# Nanobody mutations at the surface of a Sorangium YdhG-like protein

The surface covered by the binder, a nanobody (VHH), was a patch of strands and loops on a YdhG-like domain-containing protein from Sorangium. It combined exposed aromatic side chains, accessible backbone groups and a cluster of charged residues.

Target sequence: MSEDPAVAALLSEYPPAAQQLTLRVRKLLLRIIPDVHEHVFPGWRIISFRMGDAQKHQICWLAPQRFGVNLGFEHGAELPDPGGLLTGDAKRARNVHIRSAKDVDVAKIAALVAAAVELRRDR

Starting nanobody: QVQLVESGGGLVQPGGSLRLSCAASGFAFDDEDIDLIGWFRQAPGQGLEAVAAISDAFGRIYYADSVKGRFTISRDNSKNTLYLQMNSLRAEDTAVYYCAASEEPRDPYDPDYTYWGQGTLVTVSS

Backbone model:
Amino acid sequence: MSEDPAVAALLSEYPPAAQQLTLRVRKLLLRIIPDVHEHVFPGWRIISFRMGDAQKHQICWLAPQRFGVNLGFEHGAELPDPGGLLTGDAKRARNVHIRSAKDVDVAKIAALVAAAVELRRDR
Amino acid sequence: QVQLVESGGGLVQPGGSLRLSCAASGFAFDDEDIDLIGWFRQAPGQGLEAVAAISDAFGRIYYADSVKGRFTISRDNSKNTLYLQMNSLRAEDTAVYYCAASEEPRDPYDPDYTYWGQGTLVTVSS
Repeated sequence: MSEDPAVAALLSEYPPAAQQLTLRVRKLLLRIIPDVHEHVFPGWRIISFRMGDAQKHQICWLAPQRFGVNLGFEHGAELPDPGGLLTGDAKRARNVHIRSAKDVDVAKIAALVAAAVELRRDR
Repeated sequence: QVQLVESGGGLVQPGGSLRLSCAASGFAFDDEDIDLIGWFRQAPGQGLEAVAAISDAFGRIYYADSVKGRFTISRDNSKNTLYLQMNSLRAEDTAVYYCAASEEPRDPYDPDYTYWGQGTLVTVSS
């Protein structure tokens, strides 16, 4: 799969370990989100992932950090989180803080993403 | 029937402060359909510049480099009002300031927002 120039440009601003974690989670998200569309918003410094063509079907985003990456969910407060991955106390949004390879729990992340996909299908 | 109304502009000396307000009617700033809200400005003879924005869609806040550390965007959802606190004002901050809201995700500096106010003039002069 070709490297997306916008993704590369965003990630070039961060240390190599953060780049590698971001790319690892990105690869997972591209595989598991149905009909996935990726869009970099340079002004927000994120990679947005949506299902289908509609702009309002955002599933999640990746926000690179100096020491890792955050995986955000716009309606995270409504997601089942049996693994205890979600953090934050905002009205709707939640984040998964990924700081090392051990934090990339594929099964737990995939379960959150699947729940987010189902939440958007209901809307 | 959607309306954004700015207030709080005026004349201020360099180094001074102002707080701009933007009252929304016809929609709520925290509505699920509003992806971002923000402030733009246009100085005399210049293009439109994004100053600050809040994205509920992405849970983030943007500031232009020229205002970082001096300006603070905030909102009070109970009053359906967006604010811009402007400190350490400089002559180059002189502009008409516009409140805007977007029903679609976009970068904060993309001027194709859905709703716009009429603007409020800020003049920073000795």

Numbering ran sequentially along each chain, without an antibody scheme. The binder's CDR2 and CDR3 loops gathered around target Phe41, Gly43, Trp44 and Ile46, while CDR1 reached toward target Lys91, Arg92 and Arg123. Each trial modified the best design so far, termed the parent. All structures and binding changes were computed, and none was checked by experiment.

## p.Pro105Leu

Pro105 in the binder's CDR3 lay against target Phe41. Introduced into the starting design, p.Pro105Leu boosted predicted binding and was carried forward. Leucine kept that contact, reached target Gln55 and Gln58, and formed a backbone hydrogen bond with Gln55. Its longer reach and freer backbone probably improved the fit.

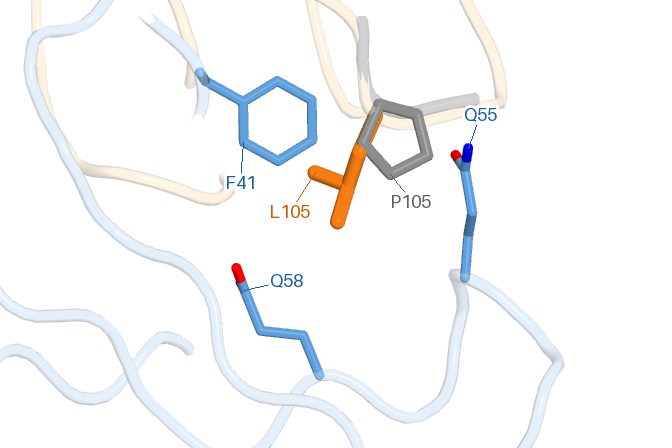
Binder p.Pro105Leu, with the old side chain gray, the new one orange, and target Phe41, Gln55 and Gln58 blue. In every panel, a dashed line is a polar contact in that particular model; the description keeps to bonds found in a majority of the models.

## p.Asp107Met

Asp107 in CDR3 touched target Phe41 and hydrogen-bonded to the backbone of target Gly43. The p.Asp107Met variant's predicted affinity decreased sharply, and the parent was retained. Methionine met target Phe41 and Pro42, but neither it nor binder Tyr109 bonded to Gly43. Hydrophobic contact apparently could not replace this polar network.

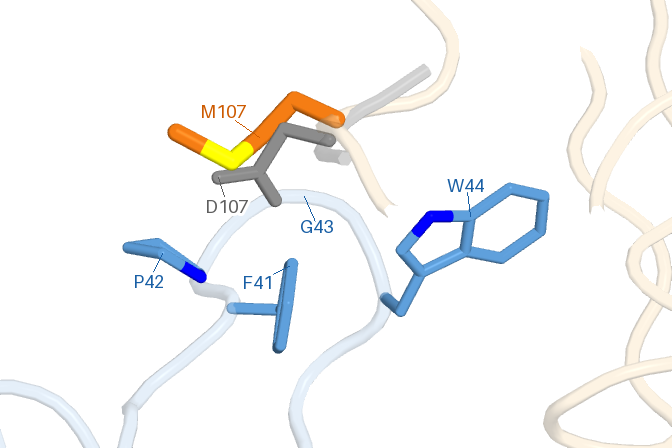
Binder p.Asp107Met beside target Phe41, Pro42, Gly43 and Trp44.

## p.Glu32Leu + p.Glu103Tyr

Glu32 in CDR1 contacted target His75 and formed a salt bridge with target Arg123, while Glu103 in CDR3 made a backbone hydrogen bond to target Lys56. Against the parent, p.Glu32Leu + p.Glu103Tyr was predicted to be worse and was dropped. Tyrosine preserved the backbone bond, but leucine exchanged both partners for target Arg92. The lost salt bridge was a plausible cause, although neither mutation was tested alone.

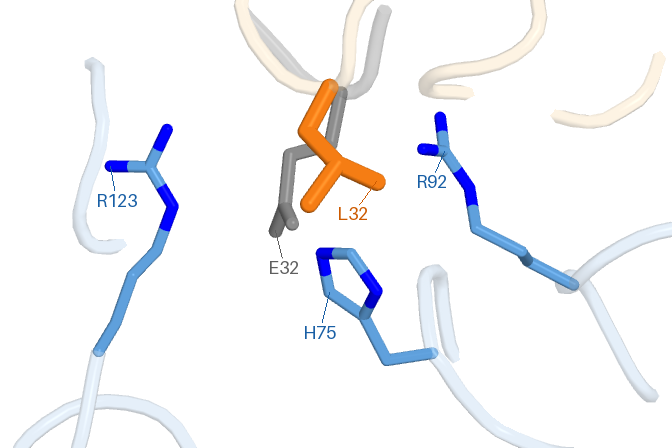
Binder p.Glu32Leu with target His75, Arg92 and Arg123.

## p.Phe58Tyr + p.Arg106Gly

Phe58 in CDR2 nestled among target Phe41, Trp44, Ile46, Gln58 and Trp61, and Arg106 in CDR3 made a backbone hydrogen bond to Trp44. When the binder was modified by p.Phe58Tyr + p.Arg106Gly, its modelled affinity fell steeply, so the parent stood. Both positions kept their partners, but binder Leu105 lost its contact with target Phe41 and its bond to target Gln55. The added hydroxyl, a more flexible CDR3, or both may have disturbed the packing.

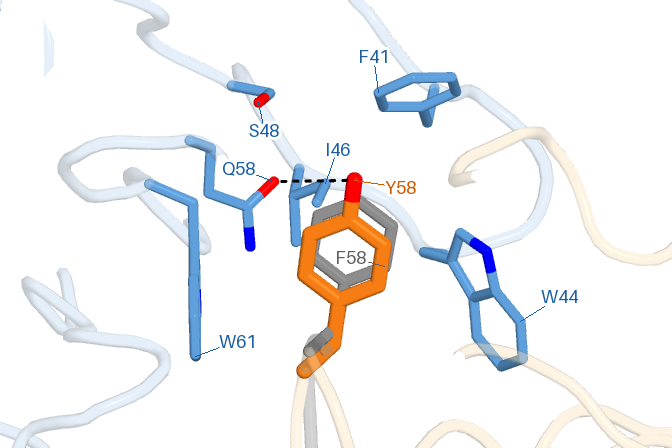
Binder p.Phe58Tyr among target Phe41, Trp44, Ile46, Gln58 and Trp61.

## p.Gly59Asp

Gly59 in CDR2 only grazed target Trp61 and Ala93. Swapped into the parent, p.Gly59Asp strengthened predicted binding and was kept. Aspartate rested against both residues, suggesting that filling this space outweighed the loss of the bond between binder Glu103 and target Lys56.

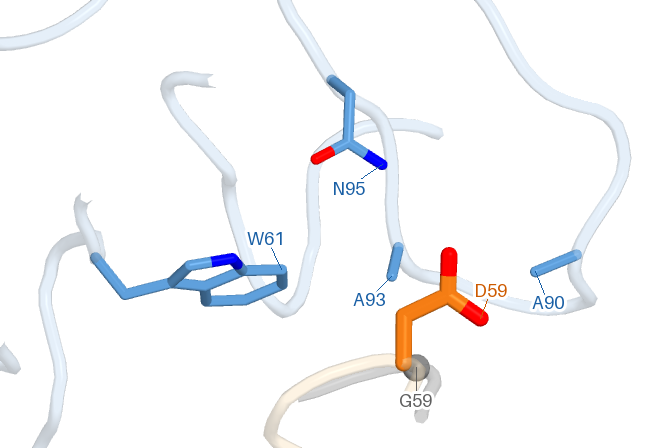
Binder p.Gly59Asp near target Trp61, Ala90, Ala93 and Asn95.

## p.Ala57Trp + p.Pro108Ile

Ala57 in CDR2 touched target Glu74 and made a backbone hydrogen bond to target Gln58, while Pro108 in CDR3 lay over target Gly43 and Trp44. The computed affinity of p.Ala57Trp + p.Pro108Ile decreased greatly, and both mutations were discarded. The new side chains met the same partners, but the Gln58 bond disappeared and binder Asp56, Phe58 and Asp59 each lost a contact. Crowding of CDR2 and the loss of proline's rigidity could both have contributed.

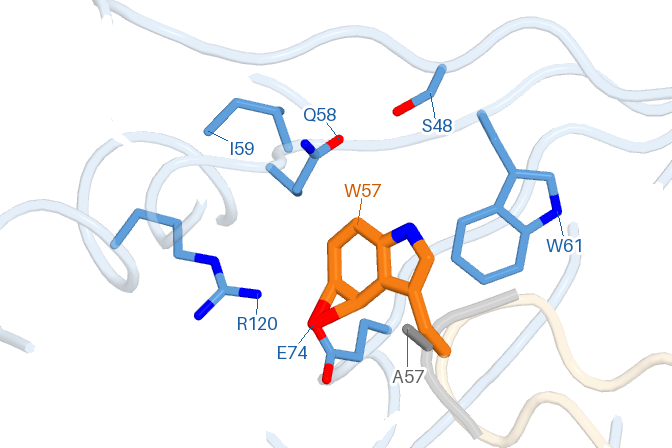
Binder p.Ala57Trp with target residues including Gln58, Trp61 and Glu74.

## p.Arg60Lys

Arg60 in CDR2 lay along target Trp44 and Ile46 and hydrogen-bonded to the Trp44 backbone. Predicted binding for p.Arg60Lys was about equivalent to that of the parent, which was retained. Lysine preserved the packing without the bond, suggesting that the aliphatic stem mattered more than the guanidinium group.

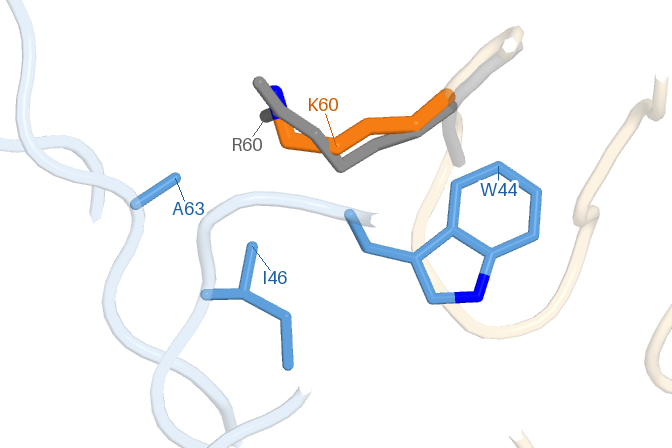
Binder p.Arg60Lys beside target Trp44, Ile46 and Ala63.

## p.Asp30Ile + p.Glu32Asp

In CDR1, Asp30 paired with target Lys91, while Glu32 paired with target Arg123 and lay near target His75, Glu78 and Arg92. With p.Asp30Ile + p.Glu32Asp, the binder's expected affinity fell, and the pair was set aside. Isoleucine touched Lys91 without a salt bridge. The new aspartate bridged to both arginines, but binder Asp56 lost its own bridge to Arg92. Either charge removal or competition for Arg92 might have been responsible.

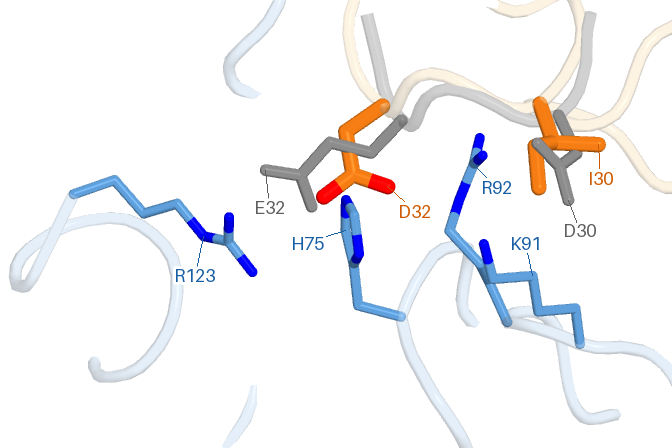
Binder p.Asp30Ile + p.Glu32Asp with target His75, Lys91, Arg92 and Arg123.

## p.Phe58Tyr

Binder Phe58 occupied the largely hydrophobic site lined by target Phe41, Trp44, Ile46 and Trp61. Placed alone in the parent, p.Phe58Tyr impaired predicted binding and was not kept. Tyrosine gained a hydrogen bond to target Ser48, yet binder Asp59 parted from Trp61 and binder Leu105 from Phe41. Accommodating the hydroxyl seemingly cost more than its bond returned.

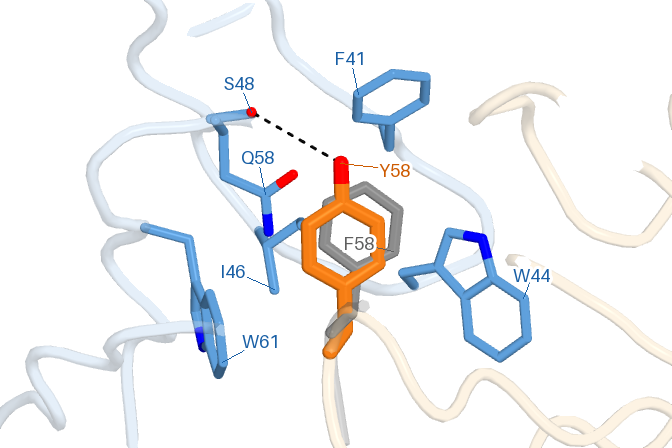
Binder p.Phe58Tyr with target residues including Phe41, Trp44, Ser48 and Trp61.

## p.Asp107Leu

Binder Asp107 bonded to the backbone of target Gly43 beside target Phe41. The p.Asp107Leu variant's modelled affinity decreased sharply, leaving the parent in place. Leucine retained only the Phe41 contact, and binder Tyr109 again lost its Gly43 bond. As with methionine, the likely fault was a side chain unable to replace the carboxylate as a hydrogen-bond acceptor.

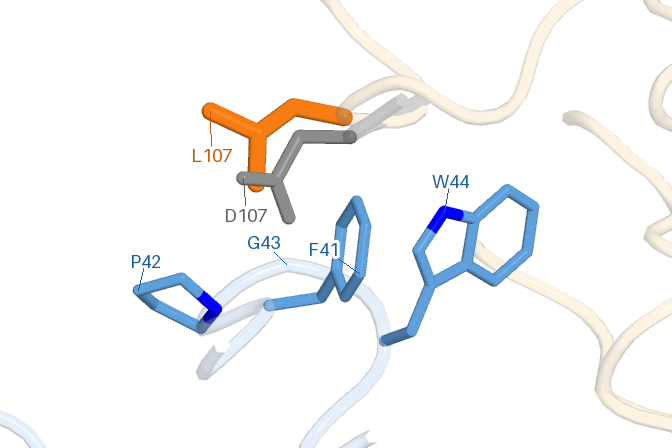
Binder p.Asp107Leu against target Phe41, Pro42, Gly43 and Trp44.

## p.Asp59Gly + p.Arg106Gly

Binder Asp59 contacted target Trp61 and Ala93, and binder Arg106 made a backbone bond to target Trp44. Relative to the parent, p.Asp59Gly + p.Arg106Gly was computed to be worse and was rejected. The backbone bond survived, but Gly59 had no lasting contact with the target. Reversing the earlier gain could have explained the decline, so the separate effect of p.Arg106Gly remained unresolved.

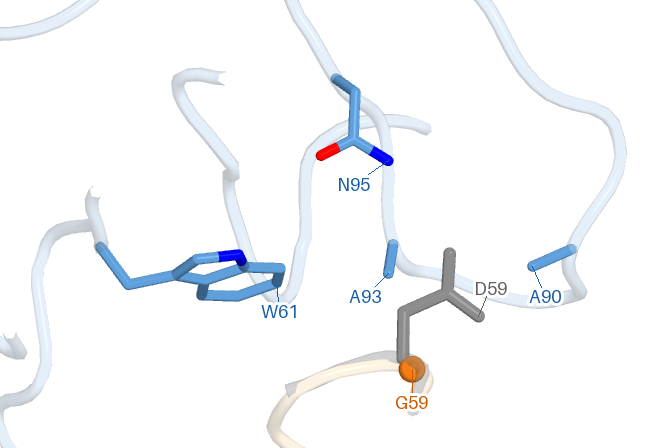
Binder p.Asp59Gly near target Trp61, Ala90, Ala93 and Asn95.

## p.Ile54Val

Ile54 in CDR2 made only marginal contact with target Trp44. After modification by p.Ile54Val, the binder's predicted affinity held roughly steady, and the parent was kept. Valine was similarly peripheral, which probably made the missing carbon unimportant.

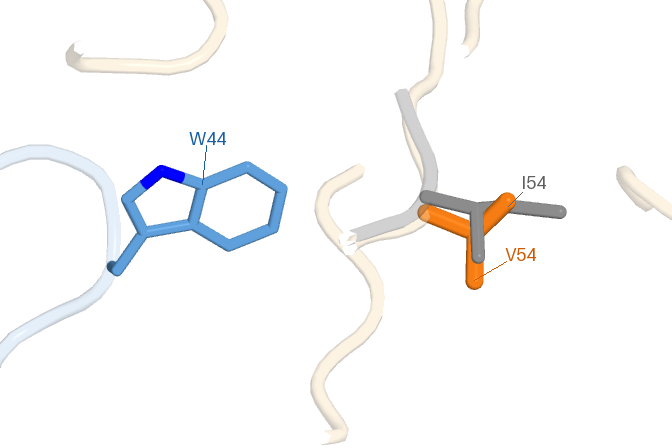
Binder p.Ile54Val and target Trp44.

## p.Ala57Phe

Binder Ala57 sat against target Glu74, with a backbone bond to target Gln58. Introduced into the parent, p.Ala57Phe weakened modelled binding and was dropped. The ring touched both residues and target Trp61, but the bond vanished, and binder Asp56, Phe58 and Asp59 lost the same contacts as in the tryptophan variant. Bulk here appeared to displace the neighboring loop residues.

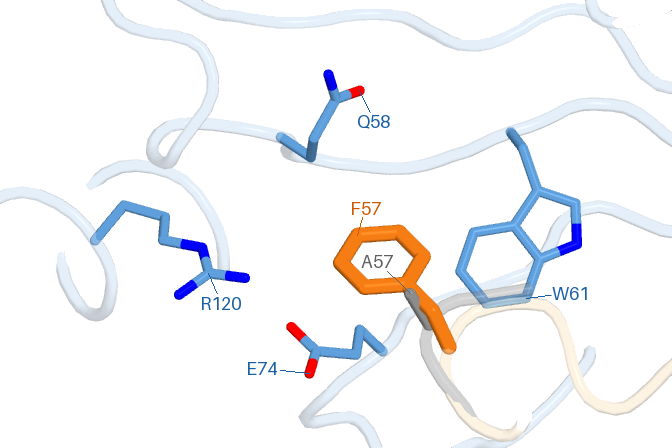
Binder p.Ala57Phe among target Gln58, Trp61, Glu74 and Arg120.

## p.Pro108Ile

Binder Pro108 rested on target Gly43 and Trp44. The p.Pro108Ile variant's expected affinity decreased, and it was not carried forward. Isoleucine kept both contacts, and the binder gained bonds to target Lys56 elsewhere, but the losses included binder Tyr109's bond to Gly43 and binder Asp56's bridge to target Arg92. Proline may have held CDR3 in a favorable shape.

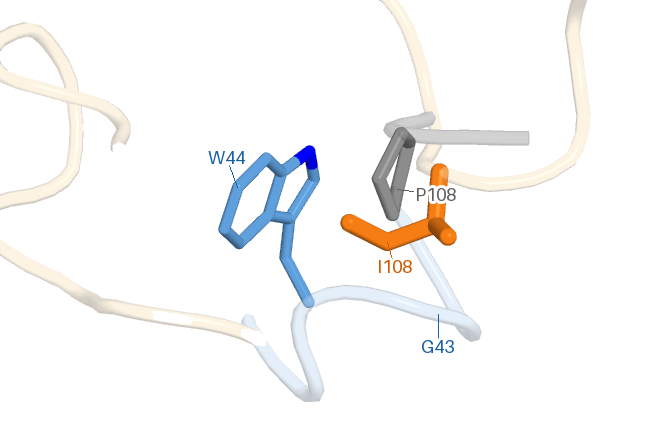
Binder p.Pro108Ile beside target Gly43 and Trp44.

## p.Leu36Asn

Leu36 in CDR1 adjoined target Trp44. In the predictions, p.Leu36Asn was about equivalent to the parent and did not replace it. Asparagine still touched Trp44, implying that this contact did not require a hydrophobic side chain.

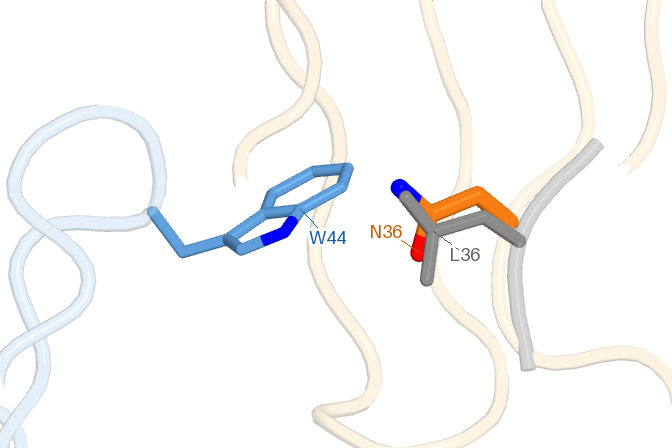
Binder p.Leu36Asn next to target Trp44.

## p.Asp56Ile

Asp56 in CDR2 formed a salt bridge with target Arg92. When the binder carried p.Asp56Ile, its computed affinity fell, and the parent stood. Isoleucine scarcely reached Arg92, and binder Glu32, Ala57 and Asp59 each lost an interaction. The charge pair probably helped to seat CDR2.

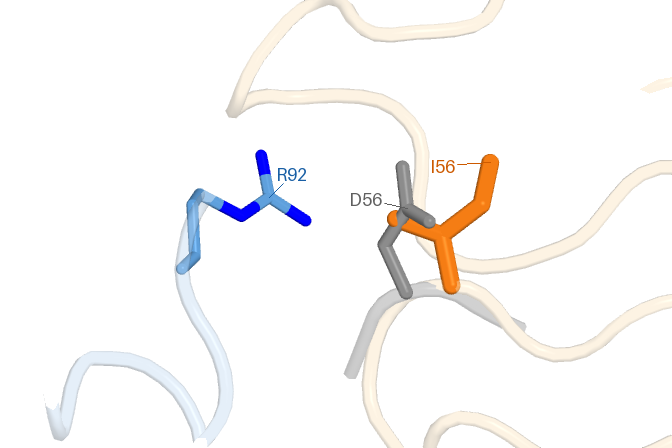
Binder p.Asp56Ile and target Arg92.

## p.Asp35Lys + p.Tyr62Trp

Asp35 in CDR1 lay near the similarly charged target Glu74, and Tyr62 in CDR2 touched target Trp44. Swapped into the parent, p.Asp35Lys + p.Tyr62Trp improved predicted binding, and both mutations were kept. Lysine formed a salt bridge with Glu74 and a hydrogen bond to target His57, while tryptophan maintained the Trp44 contact. Turning repulsion into attraction offered one explanation and the larger ring another, and the trial did not separate them.

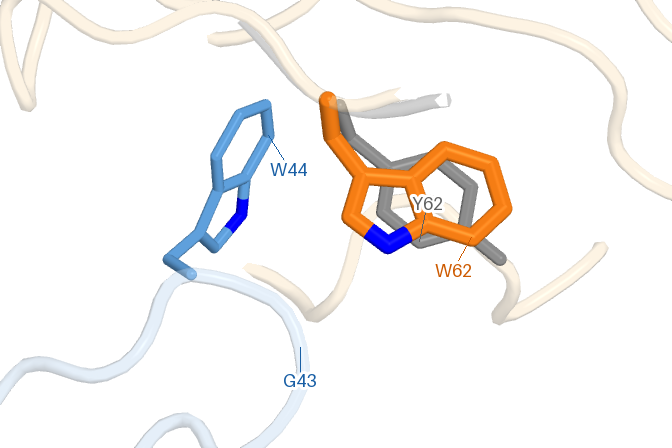
Binder p.Tyr62Trp beside target Gly43 and Trp44.

## p.Ala57His

Binder Ala57 still touched target Glu74 and bonded through its backbone to target Gln58. Against the new parent, p.Ala57His was predicted to be worse and was discarded. Histidine hydrogen-bonded to Glu74 and reached target Trp61, but the Gln58 bond was lost, as was binder Asp59's contact with Trp61. Polar and nonpolar rings behaved alike, pointing to size as the likely problem.

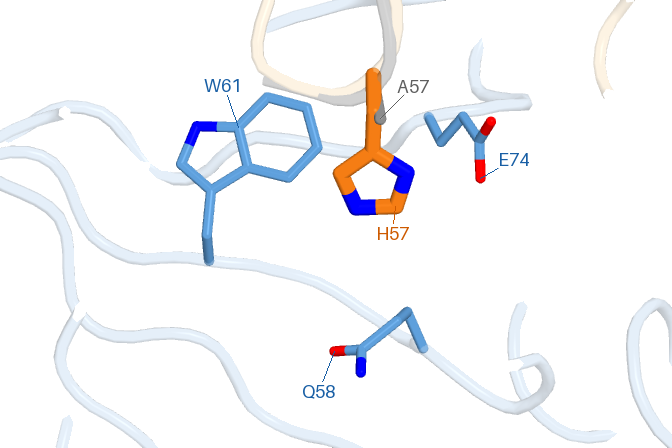
Binder p.Ala57His among target Gln58, Trp61 and Glu74.

## The design carrying p.Asp35Lys + p.Gly59Asp + p.Tyr62Trp + p.Pro105Leu

The best design of the series was predicted to bind far better than the starting nanobody, and its interface was modelled with confidence.

Final sequence: QVQLVESGGGLVQPGGSLRLSCAASGFAFDDEDIKLIGWFRQAPGQGLEAVAAISDAFDRIWYADSVKGRFTISRDNSKNTLYLQMNSLRAEDTAVYYCAASEELRDPYDPDYTYWGQGTLVTVSS

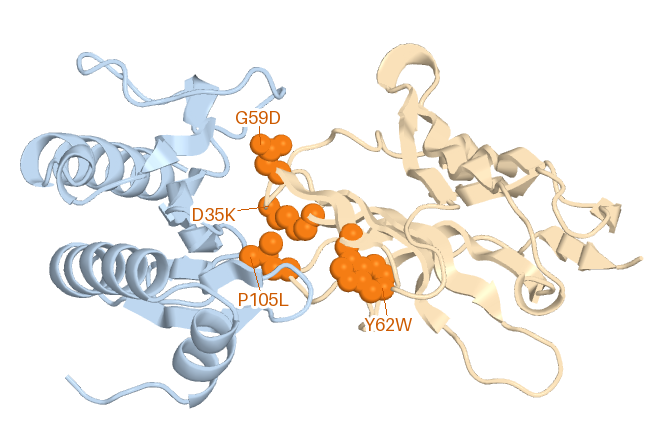
The final complex, with the target pale blue, the binder pale orange and side chains that differ from the start as orange spheres.

The predictions favored a binder that surrounded target Phe41 and Trp44 while preserving nearby backbone hydrogen bonds. In CDR2, this meant phenylalanine at 58, a small residue at 57, and aspartate rather than glycine at 59. In CDR3, it meant leucine at 105, proline at 108, and aspartate at 107 to bond with target Gly43.

Around that core, the favored designs matched the target's charges, with acidic binder residues at 30, 32 and 56 facing target Lys91, Arg123 and Arg92, respectively. Of these, only 56 was tested alone. Binder Lys35, opposite target Glu74, was favored jointly with binder Trp62, while positions 36, 54 and 60 tolerated the substitutions tried.

The predictions disfavored hydrophobic replacements for the binder's bonded carboxylates, especially at 107, as well as rings at 57 and a hydroxyl at 58. Glycine at 106 appeared only in unfavorable pairs. A new contact generally brought no predicted benefit when it cost neighboring residues several of their own.